# Mutating a minibinder against a DUF4145 domain-containing protein from Thermus

Target sequence: MLYPQTGEAPPPHPDMPPAIRELYEEARGVLPASPRASAALLRVALEGLLEEAGNEKGSLADRLKRAHEEGKLTTQTYKLAGVLRLGGNAAAHYELWKIDPSQGQEDREMILALFEFLNEVTEELIAKPKRLEEMEQKLSRKLREEGP

Starting binder sequence: QELSDEQSKAAVAFFLGRGRPGMSPYRQEAGREILKQLLAEDVDFEPALAVYPEERRAAMRRFIEEVERE

Modelled complex:
């Protein structure tokens, strides 16, 4: 198989919202040519995930912290956001991701970690709540039916 | 082959500025403003366009021309 754009970065989480998935896929496609462009698109995707989960106000740092305080993100995922330096000023989205000539090739491993991070955030903010709600509904149905 | 830093910025600006269903107007406007800045700096967009499938490039060039006329 000679299609390397899918060989390093993981595919998007199956529950990723369509508009966010499009950003994620673009980030995968440009990664070989521009790790910086890839990272910028992933940060926009992360903001979109938080907005889909109802977290629209404040800096990216504020949104991530709030999601964690509300129990929507695990402590481990929240700590990873800090390692990935996702908590900078987010008041002007396009300025958040300055493309700087001094940021070099070492960013590639960090960017691969960003892909993994986006999938973990999707799992925790979207997939897990959906799955737990379905489980709760099944159990409630089973309890109603145990009488006969 | 990697893009220059300005070409990388162009790729992000083009992607955001085109707009699409579900994208906020704020992100679309931010992308268009960055693209206008890069046009004023006479950045060569062709290497950034070459990263994309050929069927998308003509639409991308038309979009760049539209922004240039603004």

All structures and binding effects described here come from computation rather than measurement.

## R to M at position 27, V to W at position 51

Judged against the running best, which is the starting binder, this mutant's predicted hold on the target is looser. The binder trades a positive charge in helix 2 for a hydrophobic chain and gains a bulky ring in helix 3. Neither version has a reliable placement on the target, so contacts cannot explain the loss.

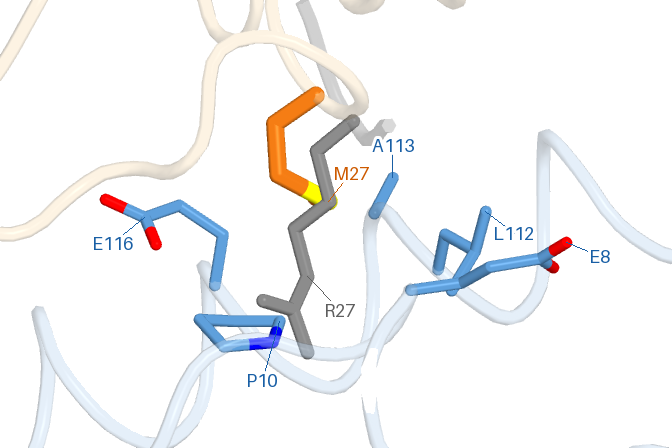
R to M at position 27 near target E8, P10 and E116, with the old binder laid onto the new pose (old side chain gray, new one orange, target residues blue). In every panel, a dashed line is a polar contact in that particular model; the description keeps to bonds found in a majority of the models.

## L to K at position 3, V to R at position 51

The computed binding call for this pair is a loss. Two hydrophobic binder residues, one in the opening loop and one in helix 3, become positively charged. Such swaps can cost packing, but the binding mode remains too uncertain to show that here.

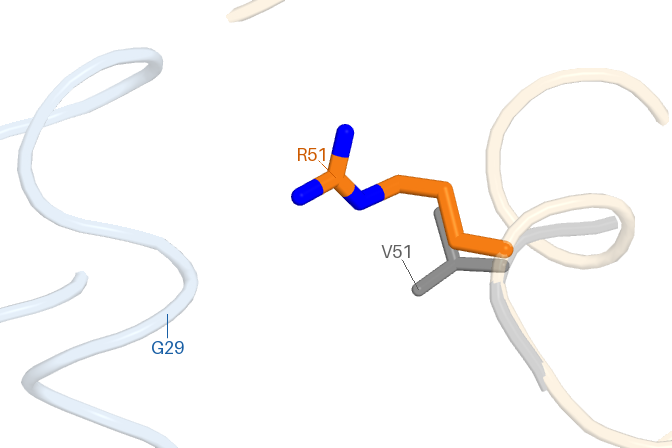
V to R at position 51 near target G29, with the old binder laid onto the new pose.

## S to Q at position 8, A to D at position 30

The bottom line is poorer predicted binding. The binder's helix 1 gains a longer polar side chain, and its helix 2 a negative charge. Aspartate favors helices less than alanine does, which may contribute, although there are no dependable contacts to compare.

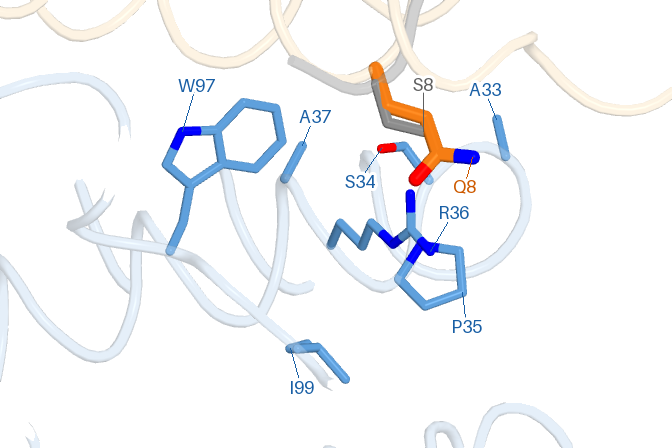
S to Q at position 8, with target S34, R36, A37 and W97.

## S to A at position 8, R to H at position 56

Swap in these two residues and the design is expected to be a weaker binder. It gives up a hydroxyl in helix 1 and a long, charged side chain in helix 4. With its placement still unresolved, the cause is unclear.

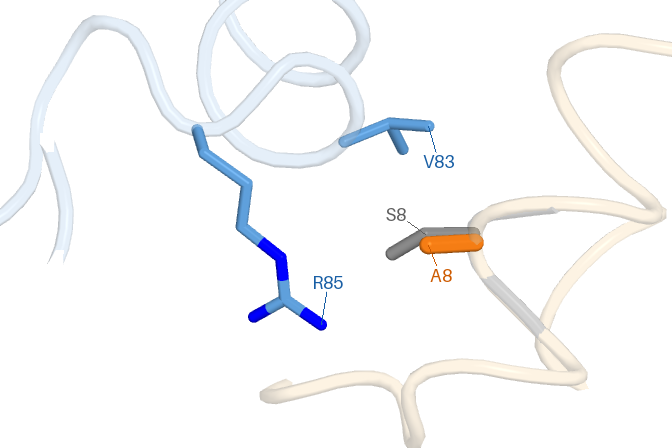
S to A at position 8 near target V83 and R85, with the old binder laid onto the new pose.

## Y to F at position 26, R to L at position 27

This mutant is predicted to bind about as tightly as the running best. Both mutations make the binder's helix 2 more hydrophobic, yet no clear binding mode emerges. The starting sequence stays in place.

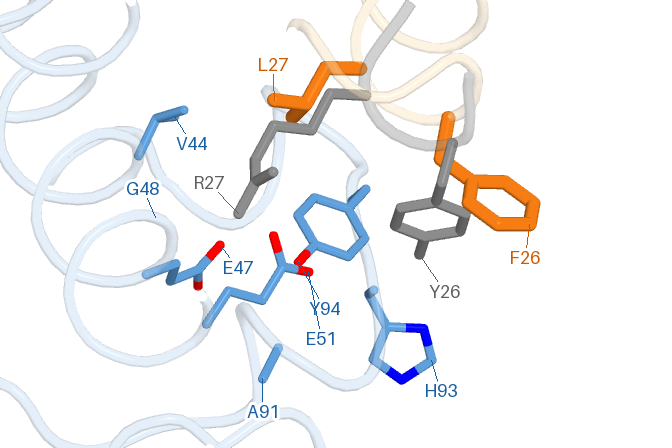
Y to F at position 26 and R to L at position 27, with target V44, E47 and Y94.

## L to S at position 3, Y to F at position 26

These mutations compromise predicted affinity. The binder's opening loop loses a hydrophobic side chain, and helix 2 loses a hydroxyl. Since the phenylalanine also appears in the previous, neutral mutant, suspicion falls on position 3, but no trustworthy contacts confirm it.

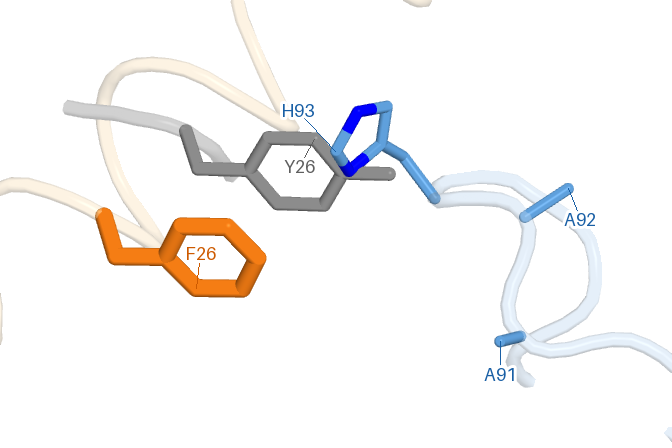
Y to F at position 26, with target A91, A92 and H93.

## E to S at position 2, R to M at position 27

Against the running best, the modelled hold is neither firmer nor looser, and nothing is carried forward. The binder sheds a charge in its opening loop and another in helix 2, still without settling on a site. The contrast with the first mutant suggests that tryptophan at binder position 51 may have been the liability there.

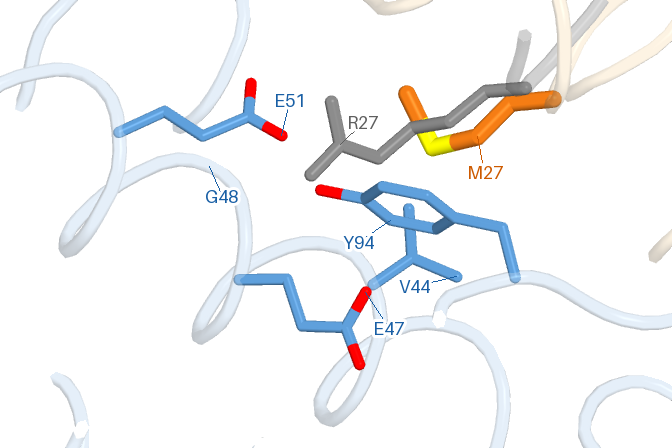
R to M at position 27, with target V44, E47 and Y94.

## A to V at position 11, R to N at position 27

The predicted binding call is a gain, and this mutant becomes the running best. A credible binding mode now appears. Binder V11, in helix 1, packs against target A37, while binder N27, in helix 2, only grazes target V44 and E47.

An alanine on a target helix leaves room for an approaching side chain, and valine plausibly fills that room better than the binder's old alanine. The shorter, neutral asparagine may also be easier to accommodate than arginine. The two arrive together, so neither can take the credit alone.

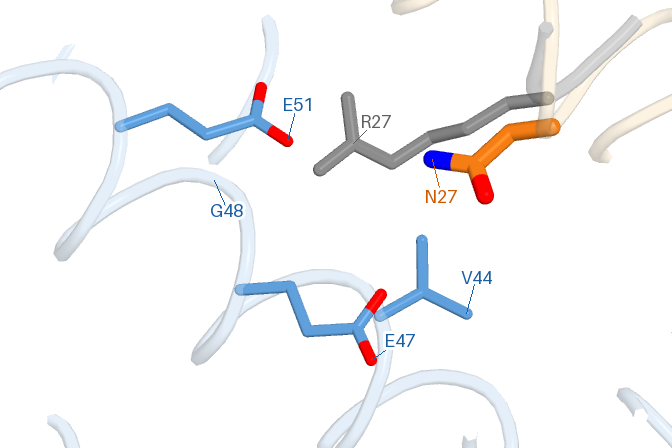
R to N at position 27, with target V44, E47, G48 and E51.

## E to L at position 2, V to R at position 12

The bottom line is much poorer predicted binding. In the running best, binder E2 merely brushes target P32 and A33, whereas binder V12, in helix 1, rests on target A37. The mutant has no reliable placement. Forcing a long, charged arginine against that small nonpolar residue seems the likelier cause.

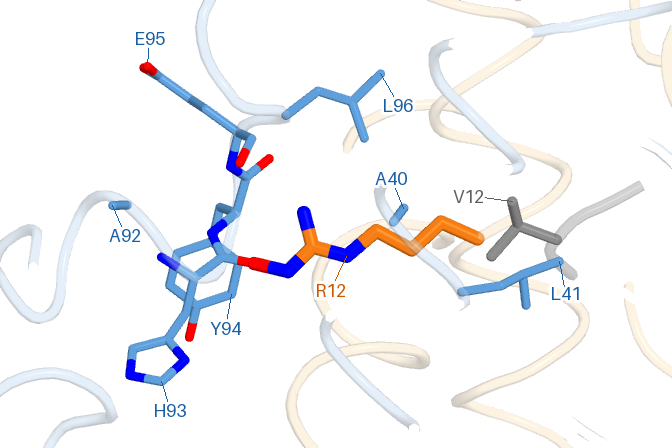
V to R at position 12, with target A40, L41 and Y94.

## Y to Q at position 52, R to T at position 56

With these swaps, the design is expected to be a far weaker binder. Binder Y52, in a loop, has only a glancing contact with target L2, but binder R56, in helix 4, forms a salt bridge with target E26. Threonine has neither the reach nor the charge to replace it. That loss, perhaps with the loss of the aromatic ring, may explain why the binding mode becomes uncertain.

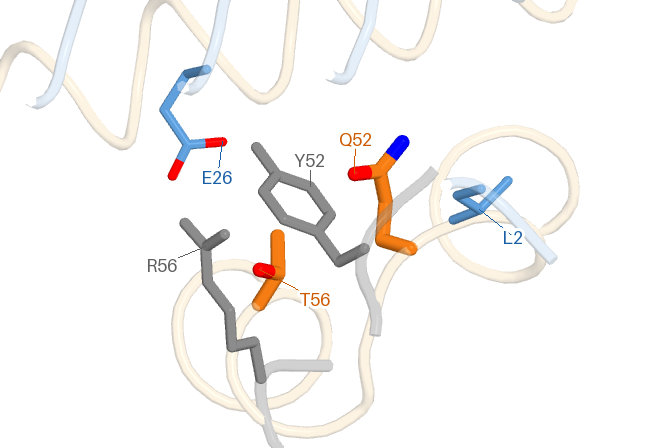
Y to Q at position 52 and R to T at position 56 near target L2 and E26, with the mutant laid onto the earlier design's pose.

## E to D at position 2, V to A at position 12

This mutant is predicted to bind far less tightly than the running best, and it lacks a well-defined position on the target. The binder's loop mutation keeps the charge at a marginal contact. Alanine at position 12, however, removes the branches that meet target A37, possibly leaving a gap.

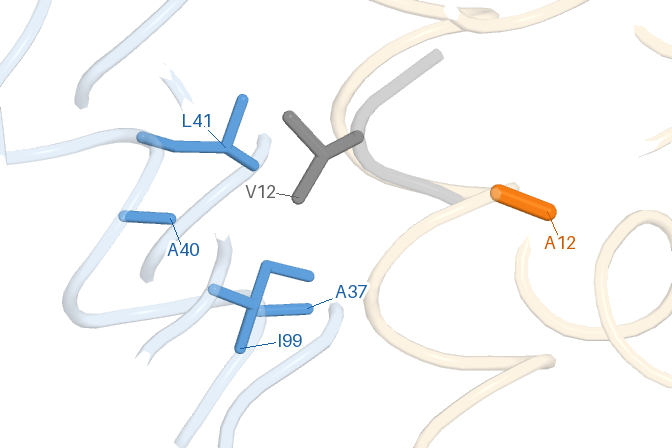
V to A at position 12 near target A37, A40 and L41, with the mutant laid onto the earlier design's pose.

## V to L at position 12, L to R at position 16

The pair severely compromises predicted affinity. Binder V12 and L16 lie one turn apart on helix 1 and pack against target A37 and V44, respectively. Leucine may crowd the first contact, and arginine brings charge to the second, which is hydrophobic. Either could account for the loss of a dependable placement.

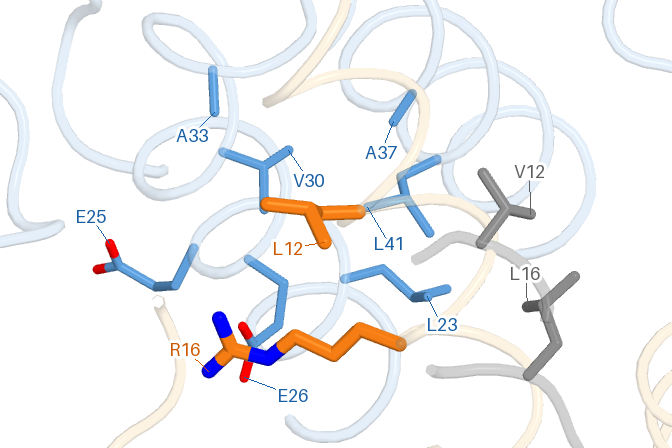
V to L at position 12 and L to R at position 16 near target E26, A37 and L41, with the mutant laid onto the earlier design's pose.

## K to Y at position 9, F to L at position 15

Compared with the running best, the computed hold is far looser. On the binder's helix 1, K9 lies against target I99 and F15 against target E26 and L41. Both replacements could in principle pack on such neighbors, yet the mutant has no convincing binding mode. The old contacts alone do not explain this.

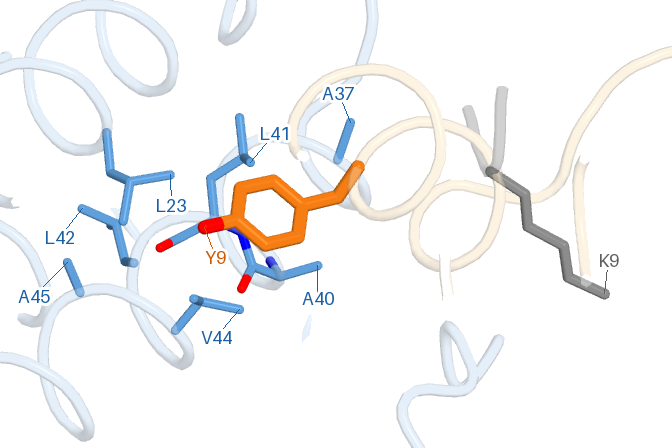
K to Y at position 9 near target A37, L41 and V44, with the mutant laid onto the earlier design's pose.

## S to W at position 8, K to L at position 9

The computed call is a large loss of binding. Binder S8 forms a hydrogen bond with S34 in a target loop, and binder K9 touches target I99. Tryptophan removes the hydroxyl and demands far more space, which may be why the placement becomes unreliable. The leucine's share cannot be separated out.

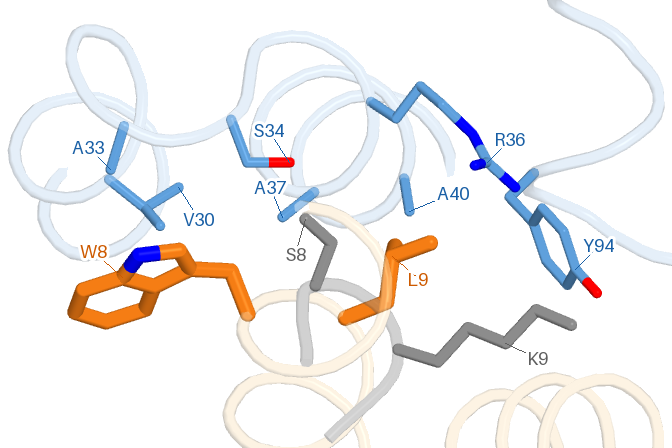
S to W at position 8 and K to L at position 9, with target S34, R36 and A37.

## D to N at position 5, F to Y at position 15

The upshot is poorer predicted binding, with no secure placement. Binder D5, early in helix 1, makes a salt bridge with target R36, and asparagine keeps its shape while removing its charge. Tyrosine enlarges the binder ring that sits against target E26 and L41. Lost attraction and added bulk are both plausible causes.

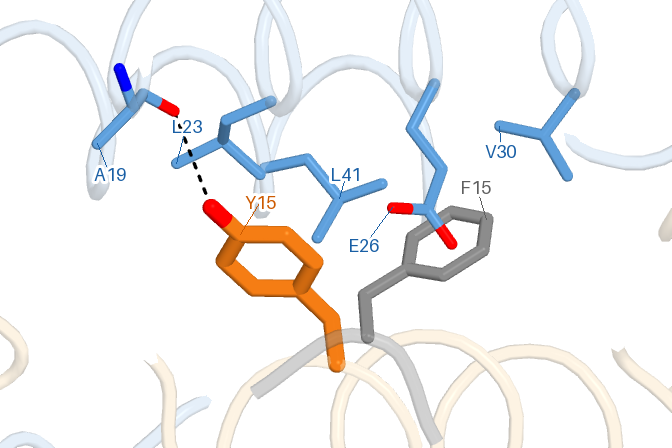
F to Y at position 15, with target L23, E26 and L41.

## V to L at position 12, R to W at position 20

Swap in this pair and the model gives a weaker binder, again of uncertain placement. Tryptophan cannot keep the salt bridge from R20, in a binder loop, to target E22. Leucine once more alters the fit against target A37. Larger, smaller and charged replacements for binder V12 have all accompanied losses, suggesting a snug site, though each came with another mutation.

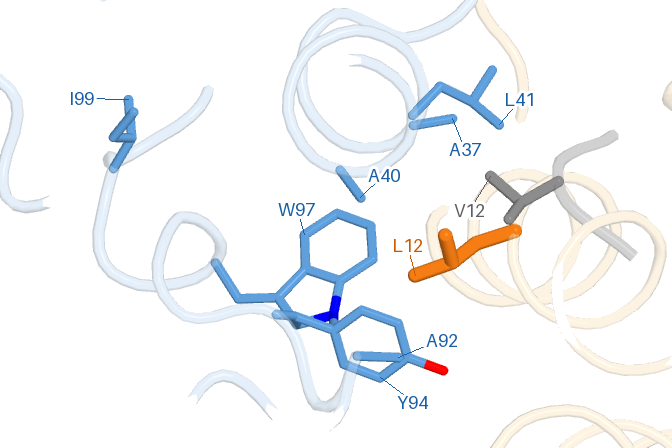
V to L at position 12, with target A37, A40, L41 and W97.

## K to Y at position 9, F to S at position 15

This mutant is predicted to bind far more tightly than the running best, and it takes over. Where binder F15 only packed against target E26 and L41, S15 forms a hydrogen bond with E26 and still touches L41. Binder Y9 skims target W97, K98 and I99, in place of the lysine's packing on I99. Elsewhere, binder R20 gains a salt bridge to target E26, while binder I34 loses its packing on target W97.

The earlier mutant with tyrosine at position 9 and leucine at position 15 differs from this one only at 15, so serine is clearly preferred to leucine there. A small hydroxyl side chain probably satisfies the target's glutamate and leaves room for arginine to approach. Phenylalanine and leucine cannot make that hydrogen bond, and tyrosine likely holds its hydroxyl too far out. What Y9 contributes remains unknown.

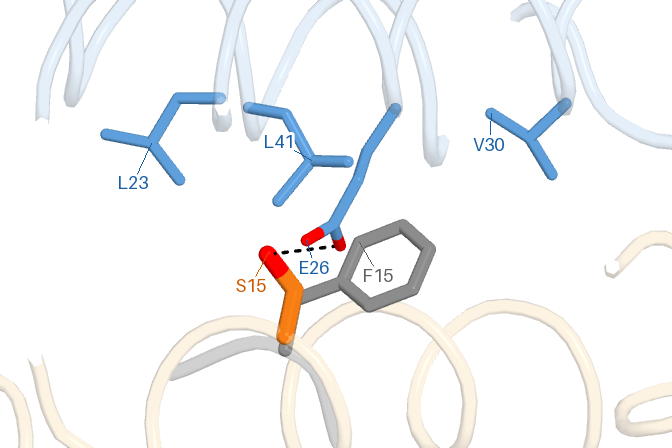
F to S at position 15, with target L23, E26, V30 and L41.

## Y to F at position 52, I to V at position 64

These mutations boost predicted affinity, and both are carried forward. The ring at binder position 52 now lies against target E26 with or without its hydroxyl. Position 64, in the binder's helix 4, has no consistent target contact as either residue.

The contact changes occur elsewhere. Binder L16 gains packing on target L41, binder M23 on target I20 and binder N27 on target V44, while binder L3 loses its packing on target S34. A subtle reseating of the binder could explain the gain, but which mutation drives it is unresolved.

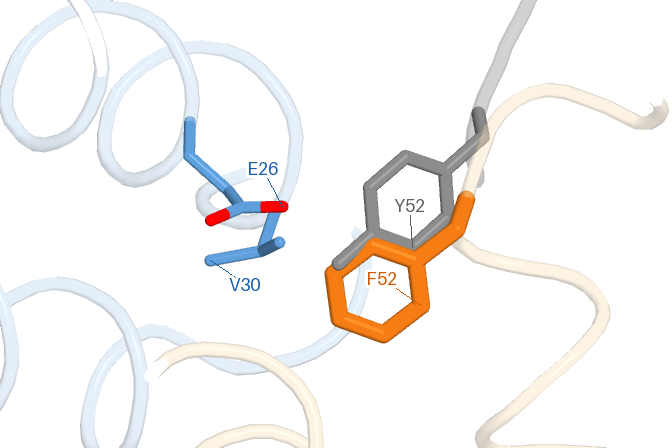
Y to F at position 52, with target E26 and V30.

## L to I at position 3, F to H at position 52

Judged against the running best, the predicted hold is looser. Binder I3 keeps the leucine's backbone hydrogen bond and packing with target A33, and adds contact with target S34. Binder H52, smaller and more polar than phenylalanine, no longer stays against target E26.

Binder R18 gains a salt bridge to target E26, but the packing just gained by binder L16, M23 and N27 disappears. The ring at position 52 may help seat the binder, which would also fit the earlier loss with glutamine there, although neither mutant isolates it.

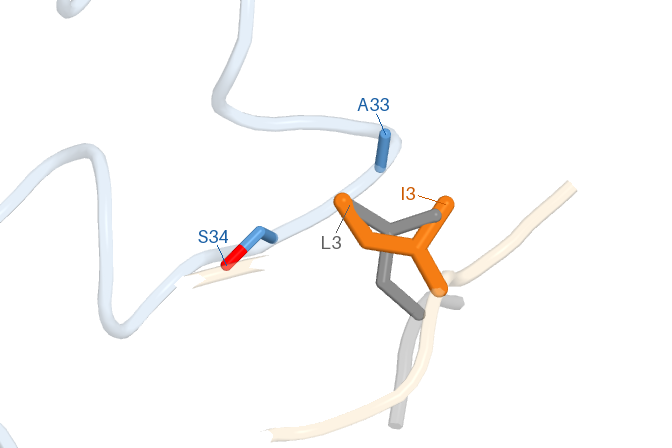
L to I at position 3, with target A33 and S34.

## The best design and what the target wants

The best design carries A to V at position 11, R to N at position 27, K to Y at position 9, F to S at position 15, Y to F at position 52 and I to V at position 64. It is predicted to bind far better than the start, with a well-defined interface.

Final binder sequence: QELSDEQSYAVVAFSLGRGRPGMSPYNQEAGREILKQLLAEDVDFEPALAVFPEERRAAMRRFVEEVERE

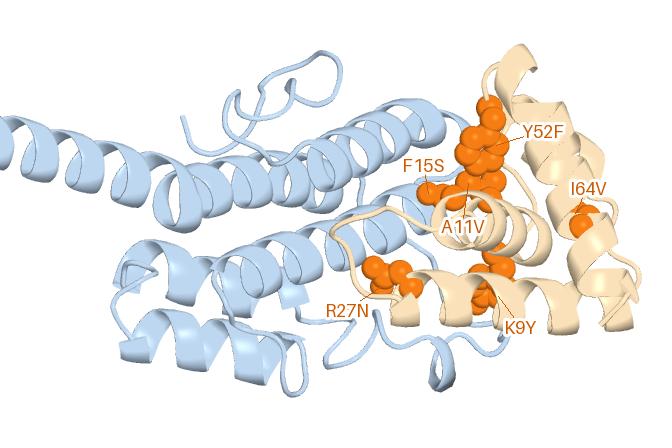
The whole final complex, with the target pale blue, the binder pale orange and the side chains that differ from the start as orange spheres.

The predictions favor compact hydrophobic side chains along the binder's helix 1: V11 against target V30 and A37, V12 against target A37 and W97, and L16 against target L41 and V44. Around them, binder M23 covers target A19, I20, L23 and V44, and binder N27 meets target V44. Binder Y26 and A30 rest on target Y94, binder Y9 and I34 on target W97, and binder V51 on target V30.

They also favor polar partners for the target's charges. Target E26 takes a hydrogen bond from binder S15 and salt bridges from binder R20 and R56, with binder F52 packed alongside. Target E22 pairs with binder R18 and R20, and target R36 with binder D5. Nearby, binder S8 forms a hydrogen bond with target S34, and binder L3 holds target A33 through its backbone and by packing.

Because the mutations come in pairs, most cautions are inferences. The predictions favor avoiding bulk at binder positions 8 and 15, resizing at 12, charge at 12 or 16, a polar replacement for the ring at 52, and loss of charge at 5, 20 or 56.